Fitting a nanobody to NusB

How does a small antibody domain grip a surface where oily rings sit beside charged groups? Our site, on the transcription antitermination protein NusB from Geotoga petraea, offers aromatic side chains on helices and charged ones along its edges. A binder has to cover the first kind without stranding the second away from water. Every structure and ranking here is computed rather than measured, so anything said about binding is a prediction.

The target sequence is: MDISPVREFSFTILFQLNYRELNEEDIEFLIEENSKDAKLDQKSINQSKKYIQDLLSKREEIDNNIKKQLKNWKFERLGFVEKTSLRMGFYELEFKKNVPFKVAIDESIKLTKKYGEEKSIKFVNGLLDRFAKGIYSSNEG

The starting nanobody is: DVQLVESGGGLVQPGGSLRLSCAASESKFLKLDVAWYRQGPGEQRELVAVIQRSGKIWYADSVKGRFTISRDNAKNMVYLLMSNLRPEDTAVYYCNRIIGKPWGQGTQVTVSS

Here is the predicted structure of the unmutated complex.
């Protein structure tokens, strides 16, 4: 199963931010430290930096949209794999309109398959699909 | 290739203590963030504690102040000392790399009177 290298690296950074306290310097250091072990060229690392920074700048809105699909009281119980996959998927669905919505969903599912539990795949897919239908059905006319 | 194997689980009364061990097979252990996870009956697996390769430590709010993660690099071991245990701490405990499959068999902790 082929996963986008930029998305996969971004996933590993964003996952760690669930247990690391955030500030701007910590994020940059984390990316630099982890890039030494990644087998990515510098162009891909730079693409991941931009992806991560943009996502985090919109994190509150992304999380609120996830909570709406979850009826808020369940958000704190999400595992870090599910939370990270959902953040990336919701981010792309809402803010990366040049990415086909099926690609955004499929890439998040691939990450969930690789790093999460089998039962999480259906859960993540259902939330992403429902959110995408709310966005794209109004635009399809 | 680093394998991490859990041990030290058991039955304990509320308020009691246990120390879980995570044994690594190779010196590559020093290059890993190592985490303890747990999975209670019918629940999703949750991250409990992380010891980063830098030595920095993170705890989930549900265990902060009661659990202590530590590492012994000479022995290639990571430990989870669990104190003041509660029935809700009952779970299979796993150690693993921060983001990783496969999971080991884990070690069962049961807190019951």
């Amino acid at each position: 199963m082929d996963i986008s290298p930029v998305r996969e690296f971004s996933f590993t950074i964003l996952f760690q931010l669930n247990y690391r306290e955030l500030n701007e310097e910590d994020i940059e250091f984390l990316i630099e430290e982890n890039s030494k072990d990644a087998k990515l060229d510098q162009k891909s690392i730079n693409q991941s930096k931009k992806y991560i920074q943009d996502l985090l700048s919109k994190r509150e809105e992304i999380d609120n949209n996830i909570k709406k699909q979850l009826k808020n009281w369940k958000f704190e119980r999400l595992g870090f794999v599910e939370k990270t996959s959902l953040r990336m998927g919701f981010y792309e669905l809402e803010f990366k309109k040049n990415v086909p919505f099926k690609v955004a969903i499929d890439e998040s599912i691939k990450l969930t398959k690789k790093y999460g539990e089998e039962k999480s795949i259906k859960f993540v897919n259902g939330l992403l699909d429902r959110f995408a239908k709310g966005i794209y059905s109004s635009n399809e006319g | 290739d680093v394998q991490l194997v859990e041990s030290g689980g058991g039955l304990v009364q509320p308020g009691g203590s246990l120390r879980l061990s995570c044994a690594a097979s190779e010196s590559k252990f020093l290059k890993l963030d190592v985490a303890w996870y747990r999975q209670g009956p019918g629940e999703q697996r949750e991250l409990v504690a992380v010891i980063q390769r830098s030595g920095k430590i993170w705890y989930a709010d549900s265990v902060k102040g009661r659990f202590t993660i530590s590492r012994d690099n000479a022995k290639n071991m990571v430990y989870l000392l669990m104190s003041n245990l509660r029935p809700e701490d009952t779970a299979v405990y796993y150690c693993n790399r921060i983001i990783g499959k496969p999971w080991g068999q884990g070690t069962q902790v049961t807190v019951s009177s």

Residues are numbered sequentially along each chain, not by an antibody scheme. At the outset, the binder's Asp33, Val50, Gln52, Trp58 and Ile98 surround target Tyr19. Binder Ile99 lies against target Phe11, Thr12, Phe15 and Tyr115, while framework residues Leu47 and Arg45 meet target Phe80 and Glu117. Each candidate makes a few swaps in the best design so far, the parent sequence, and is compared with it. Swaps always refer to the binder.

We begin with Gln52Phe/Ile98Val, which ranks worse. In the parent sequence, CDR2's Gln52 touches target Tyr19 and hydrogen-bonds to target Arg20, while CDR3's Ile98 covers target Phe15 and Tyr19. Phenylalanine cannot make that hydrogen bond, but the candidate has no reliable pose to inspect, and we set it aside.

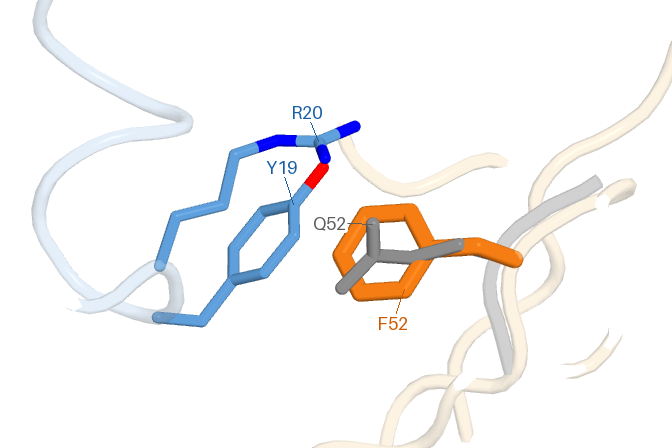
Gln52Phe overlaid on the earlier pose near target Tyr19 and Arg20, with the old side chain gray, the new one orange and target residues blue. Throughout, dashed lines are the polar contacts of just the one model drawn; only those that persist from model to model count as bonds in the text.

Leu32Lys/Ile98Val ranks higher and becomes the parent sequence. Leu32 in CDR1 had no lasting contact, whereas lysine forms a salt bridge with target Asp37. Valine still covers target Phe15 and Tyr19, though binder Ile99 loses Phe11. The new charge pair may explain the gain, and since valine is tolerated here, suspicion for the previous result falls on Phe52.

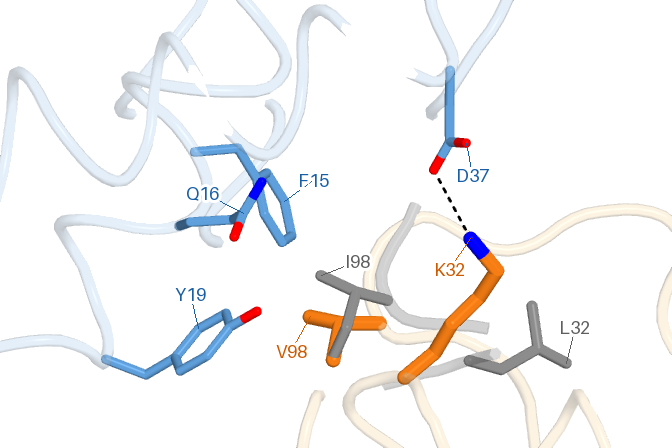
Leu32Lys and Ile98Val with target Phe15, Gln16, Tyr19 and Asp37.

With Asp33Asn/Arg53Ser, the design ranks far lower. Asp33 in CDR1 hydrogen-bonded to target Tyr19 and paired with Arg20; neutral asparagine only grazes them. Serine in CDR2 gives up Arg53's salt bridge to target Glu33. Two charge pairs vanish together, and we cannot assign the cost to either.

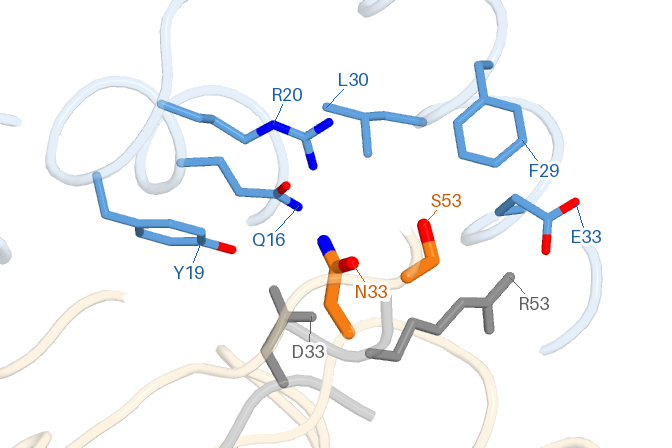
Asp33Asn and Arg53Ser near target Tyr19, Arg20 and Glu33.

Asp33Ser/Val98Pro ranks about level, and the parent sequence stays. Serine scarcely reaches target Arg20, and proline keeps Tyr19 but loses Phe15. Next door, binder Ile99 trades target Thr12 for Phe11. So the aspartate is dispensable in this combination, although the contacts do not show why.

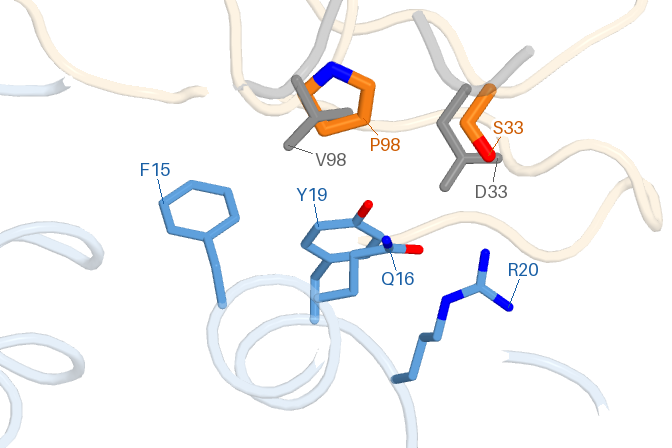
Asp33Ser and Val98Pro with target Phe15, Gln16, Tyr19 and Arg20.

For Val50Ser/Val98Arg, the ranking is lower. Both valines lay against target Tyr19. Serine in CDR2 hardly touches it, and arginine turns to target Asn34 and Asp37. The pose shifts, bringing binder Leu47 onto Tyr19 but breaking the Lys32 salt bridge and Asp33's hydrogen bond. The new polar contacts apparently do not repay the disruption.

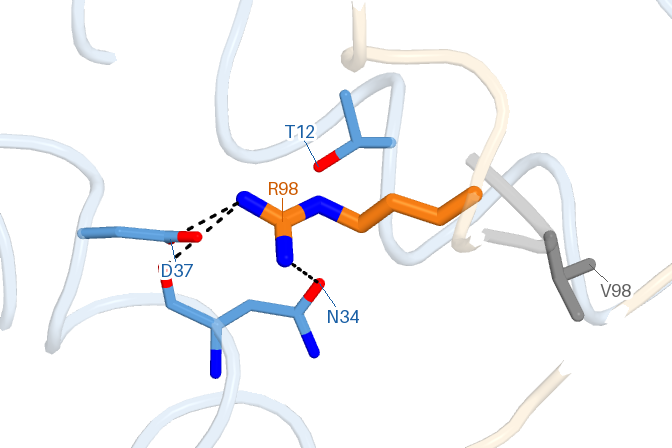
Val98Arg near target Thr12, Asn34 and Asp37, with the old binder overlaid on the new pose.

Next, Arg53Tyr/Ile99Leu ranks better, and we carry both swaps forward. Tyrosine drops the salt bridge to target Glu33 and finds no steady replacement. Leucine in CDR3 keeps target Thr12, Phe15 and Tyr115 and adds Phe11. It branches farther from the backbone than isoleucine, which plausibly suits this aromatic pocket, though the swap is not tested alone.

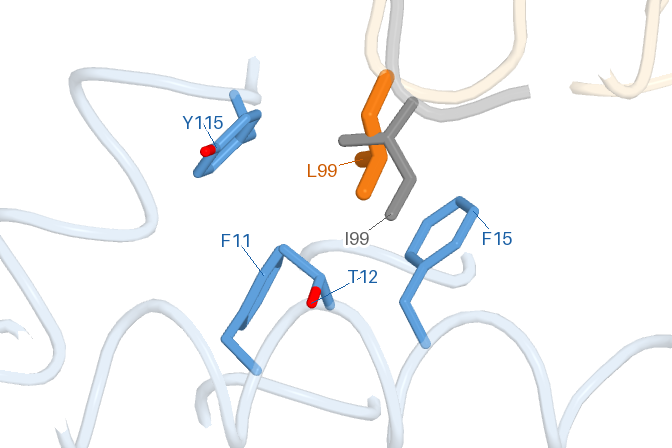
Ile99Leu among target Phe11, Thr12, Phe15 and Tyr115.

Lys28Ser/Gln52Arg leaves the ranking essentially unchanged and is not kept. Position 28 in CDR1 makes no steady contact either way. Arg52 still rests against target Arg20, but replaces a hydrogen bond with two positive charges close together. Arginines can stack their flat ends, which may soften the repulsion.

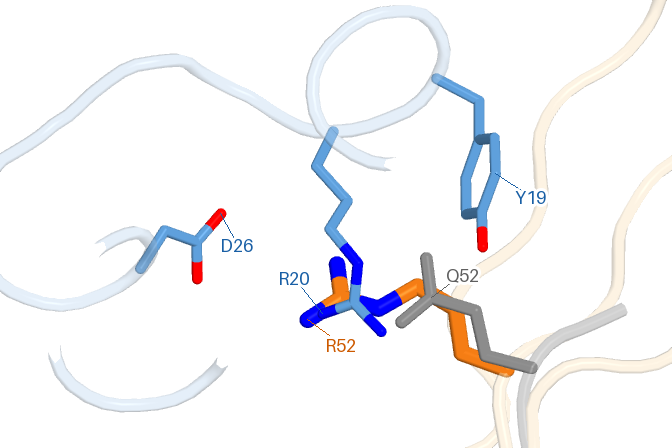
Gln52Arg beside target Tyr19, Arg20 and Asp26.

Lys31Arg/Gln52Arg/Tyr53Arg/Ile57Pro ranks higher, giving us a new parent sequence. Arg52 now lies against target Tyr19 as well as Arg20. Positions 31, 53 and 57 have no stable contact before or after, so restoring Arg53 does not restore its salt bridge, and binder Lys32 loses its own to target Asp37. Extra cover on Tyr19 may help, but the contacts leave this gain largely unexplained.

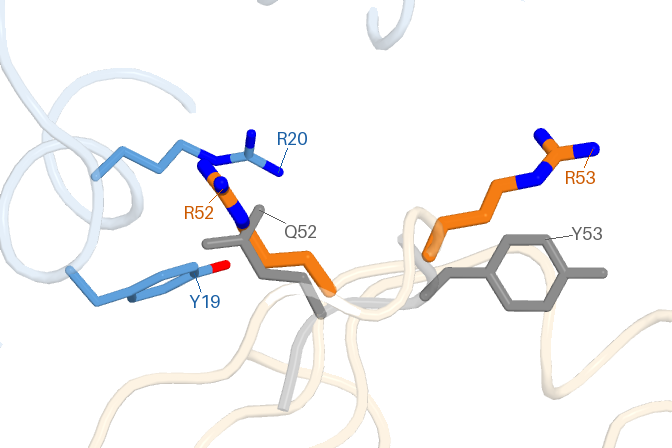
Gln52Arg and Tyr53Arg with target Tyr19 and Arg20.

Asp33Trp/Leu99Ala ranks much worse, and no dependable pose emerges. A bulky ring replaces the small acid that engaged target Tyr19 and Arg20, while a methyl group replaces the leucine in the aromatic pocket. Crowding at one position and a cavity at the other are both plausible.

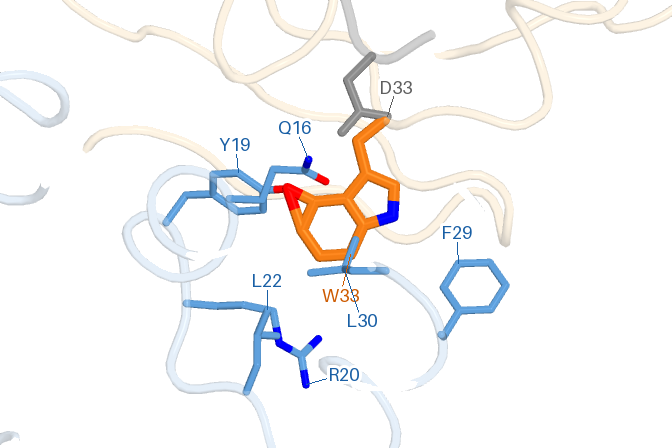
Asp33Trp near target Gln16, Tyr19, Arg20 and Leu22.

Now consider Lys32Asp/Val50Glu/Leu99Phe/Lys101Ser, which ranks far below the parent sequence. Acids replace a lysine that grazed target Asp37 and a valine that covered Tyr19. The pocket residue grows, and CDR3 loses Lys101, which hydrogen-bonded to the backbone of target Lys114 and leaned on Tyr115. Without a trustworthy pose, we cannot separate these liabilities.

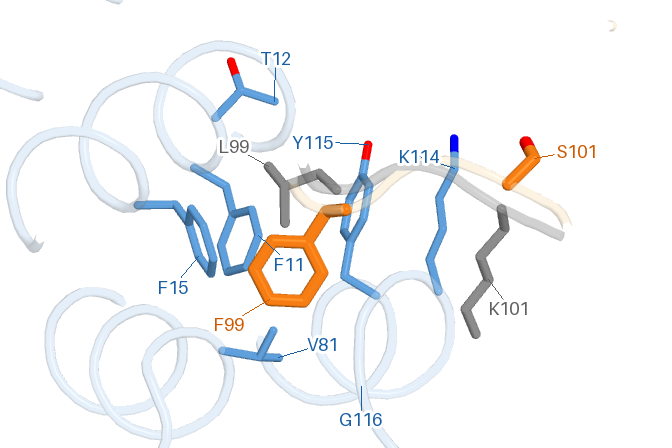
Leu99Phe and Lys101Ser overlaid on the earlier pose, near target Phe11, Phe15, Lys114 and Tyr115.

Arg52Leu/Leu99Thr also ranks much lower. Leu52 keeps contact with target Tyr19 and Arg20 and removes the opposing charge, but the smaller, more polar Thr99 holds only Phe15 and Tyr115, losing Phe11 and Thr12. Binder Lys32 regains its salt bridge, and Lys101 moves its hydrogen bond to target Gly116. The underfilled pocket is the likelier cause.

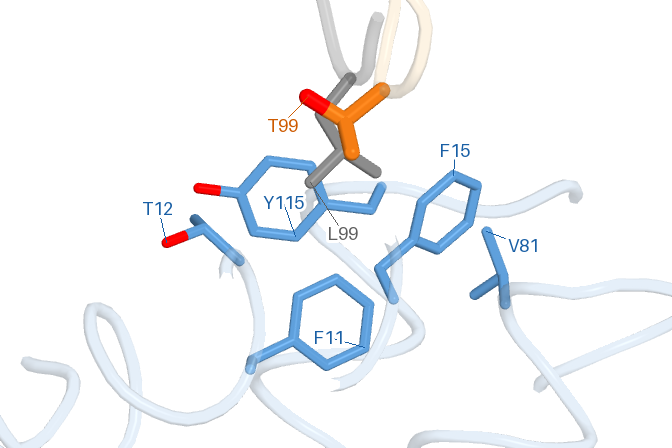
Leu99Thr with target Phe11, Thr12, Phe15, Val81 and Tyr115.

The candidate Asp33Pro/Arg52Glu/Val98Ile/Leu99Arg ranks far worse and lacks a credible pose. Glutamate could in principle pair with target Arg20, and isoleucine at 98 merely restores the starting residue. But proline removes Asp33's polar contacts, and arginine brings a charge to the oily pocket that leucine filled, probably an expensive place to bury one.

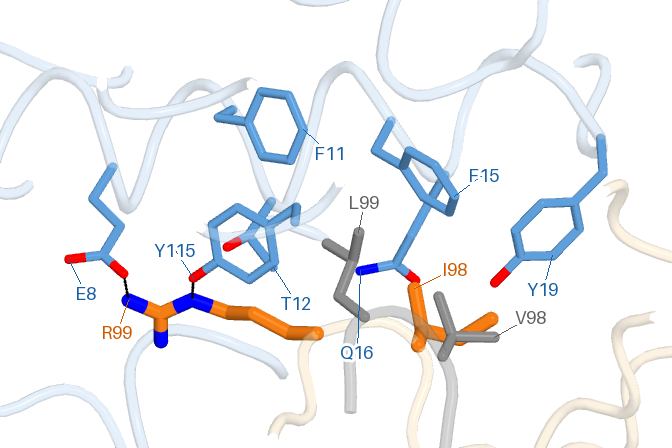
Val98Ile and Leu99Arg near target Phe11, Thr12, Phe15, Tyr19 and Tyr115.

Lys32Arg/Arg52Asn/Trp58Tyr/Leu99Ile ranks much lower. Arg32 makes no steady contact, and Asn52 leaves target Tyr19 and only brushes Arg20. In CDR2, Trp58 spanned target Tyr19 and Phe80, whereas tyrosine reaches only Tyr19. Ile99 lets go of target Phe11. Binder Lys101 gains backbone hydrogen bonds, yet these seem a poor exchange for several losses on the aromatic rings.

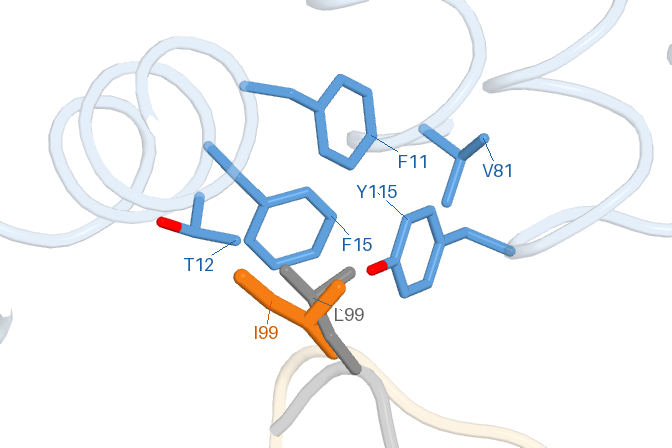
Leu99Ile with target Phe11, Thr12, Phe15, Val81 and Tyr115.

With Lys28Ser/Leu30Phe/Arg52Gln/Pro57Leu, the ranking holds about steady, so the parent sequence stays. Positions 28, 30 and 57 make no lasting contact in either form. Glutamine covers target Tyr19 and Arg20 and recovers its hydrogen bond, while binder Arg45 loses its salt bridge to target Glu117. Neither Arg52 nor Pro57 appears essential.

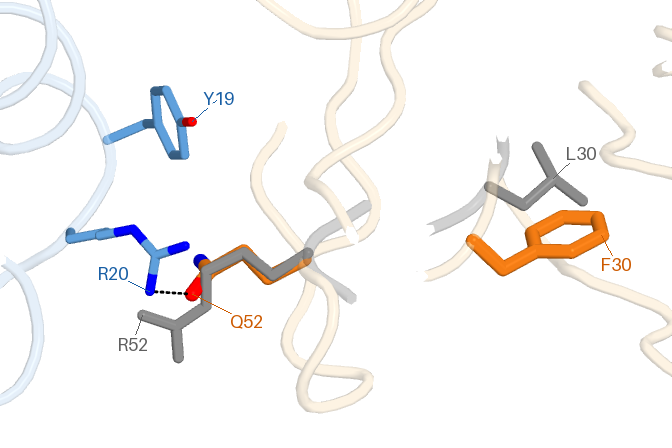
Arg52Gln and Leu30Phe, shown with target Tyr19 and Arg20.

Val34Thr/Arg52Val ranks much the same and is not adopted. Position 34 in CDR1 stays out of contact, and valine touches target Tyr19 and Arg20 as arginine did. Position 52 evidently needs neither a charge nor a hydrogen bond, which strengthens the case against Thr99 in the earlier pairing with Leu52.

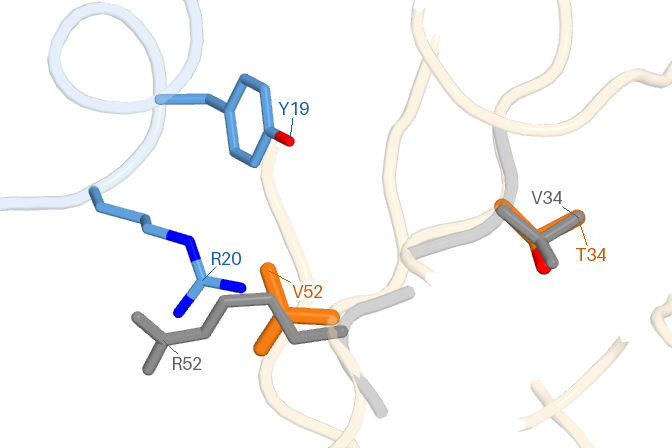
Arg52Val and Val34Thr, shown with target Tyr19 and Arg20.

Arg52Ser/Trp58Val ranks far lower. Serine loses steady contact with target Tyr19 and Arg20, and valine keeps Tyr19 but falls short of Phe80. Binder Lys32 pairs with target Asp37 again, without rescuing the design. Shrinking both side chains probably leaves too much of the site uncovered.

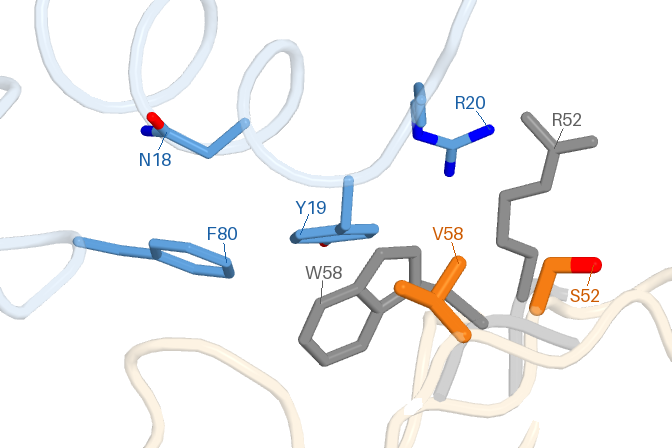
Arg52Ser and Trp58Val near target Asn18, Tyr19, Arg20 and Phe80.

For Trp58Leu/Val98Trp, the ranking is much worse, and the pose is uncertain. Leucine replaces the broad ring linking target Tyr19 and Phe80, while tryptophan goes where compact valine met Phe15 and Tyr19. Both positions remain hydrophobic, so the trouble is presumably one of size and shape.

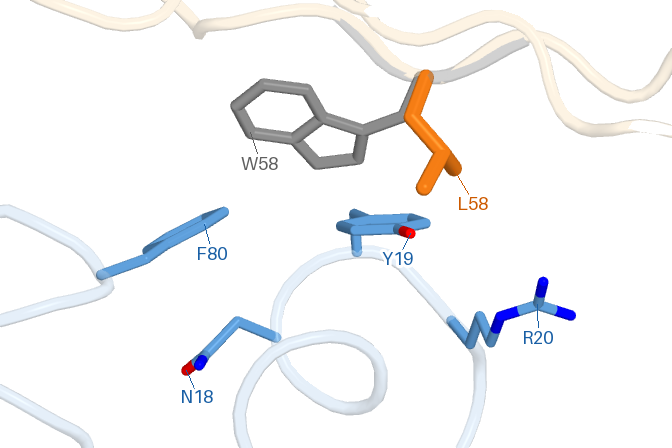
Trp58Leu overlaid on the earlier pose, near target Asn18, Tyr19, Arg20 and Phe80.

Asp33Ser/Arg52Pro/Trp58Arg/Lys101Leu ranks far worse, again without a reliable pose. Serine at 33 was tolerated earlier. Here, though, proline constrains CDR2 beside target Tyr19 and Arg20, a charge replaces the ring on Phe80, and leucine lacks the amine that lysine can offer the target backbone. No single swap can take the blame.

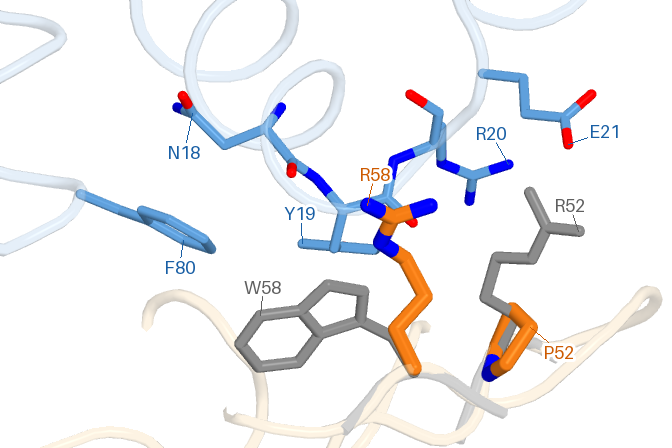
Arg52Pro and Trp58Arg overlaid on the earlier pose, near target Tyr19, Arg20, Glu21 and Phe80.

The best design is therefore the one reached with Lys31Arg/Gln52Arg/Tyr53Arg/Ile57Pro. It ranks far higher than the start, has a confidently predicted interface, and differs overall by Lys31Arg/Leu32Lys/Gln52Arg/Ile57Pro/Ile98Val/Ile99Leu.

Its sequence is: DVQLVESGGGLVQPGGSLRLSCAASESKFLRKDVAWYRQGPGEQRELVAVIRRSGKPWYADSVKGRFTISRDNAKNMVYLLMSNLRPEDTAVYYCNRVLGKPWGQGTQVTVSS

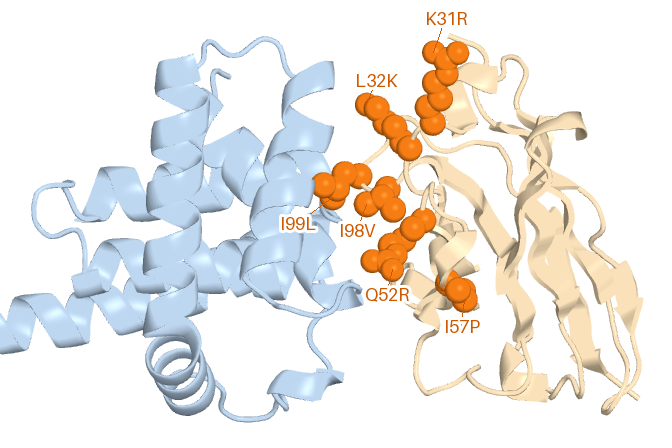
The whole final complex, with the target pale blue, the binder pale orange and side chains that differ from the start as orange spheres.

So what does this target want? Bearing in mind that swaps always came in groups, the predictions favor well-fitted cover for its aromatic rings. They favor leucine at binder position 99, against target Phe11, Thr12, Phe15 and Tyr115, and tryptophan at 58, spanning target Tyr19 and Phe80. Compact nonpolar residues at binder 50 and 98 complete the cover on Tyr19, and framework Leu47 adds to that on Phe80.

Around this core, the predictions support keeping binder Asp33 facing target Tyr19 and Arg20, though serine passes in one setting, and Lys101 near the target backbone. Binder position 52 accepts arginine, glutamine or valine, each able to touch both Tyr19 and Arg20. Outlying salt bridges come and go without tracking the ranking. What the predictions disfavor is shrinking the side chains at 58 or 99, putting charges at 50, 58, 98 or 99, and forcing large rings into 33, 52, 98 or 99.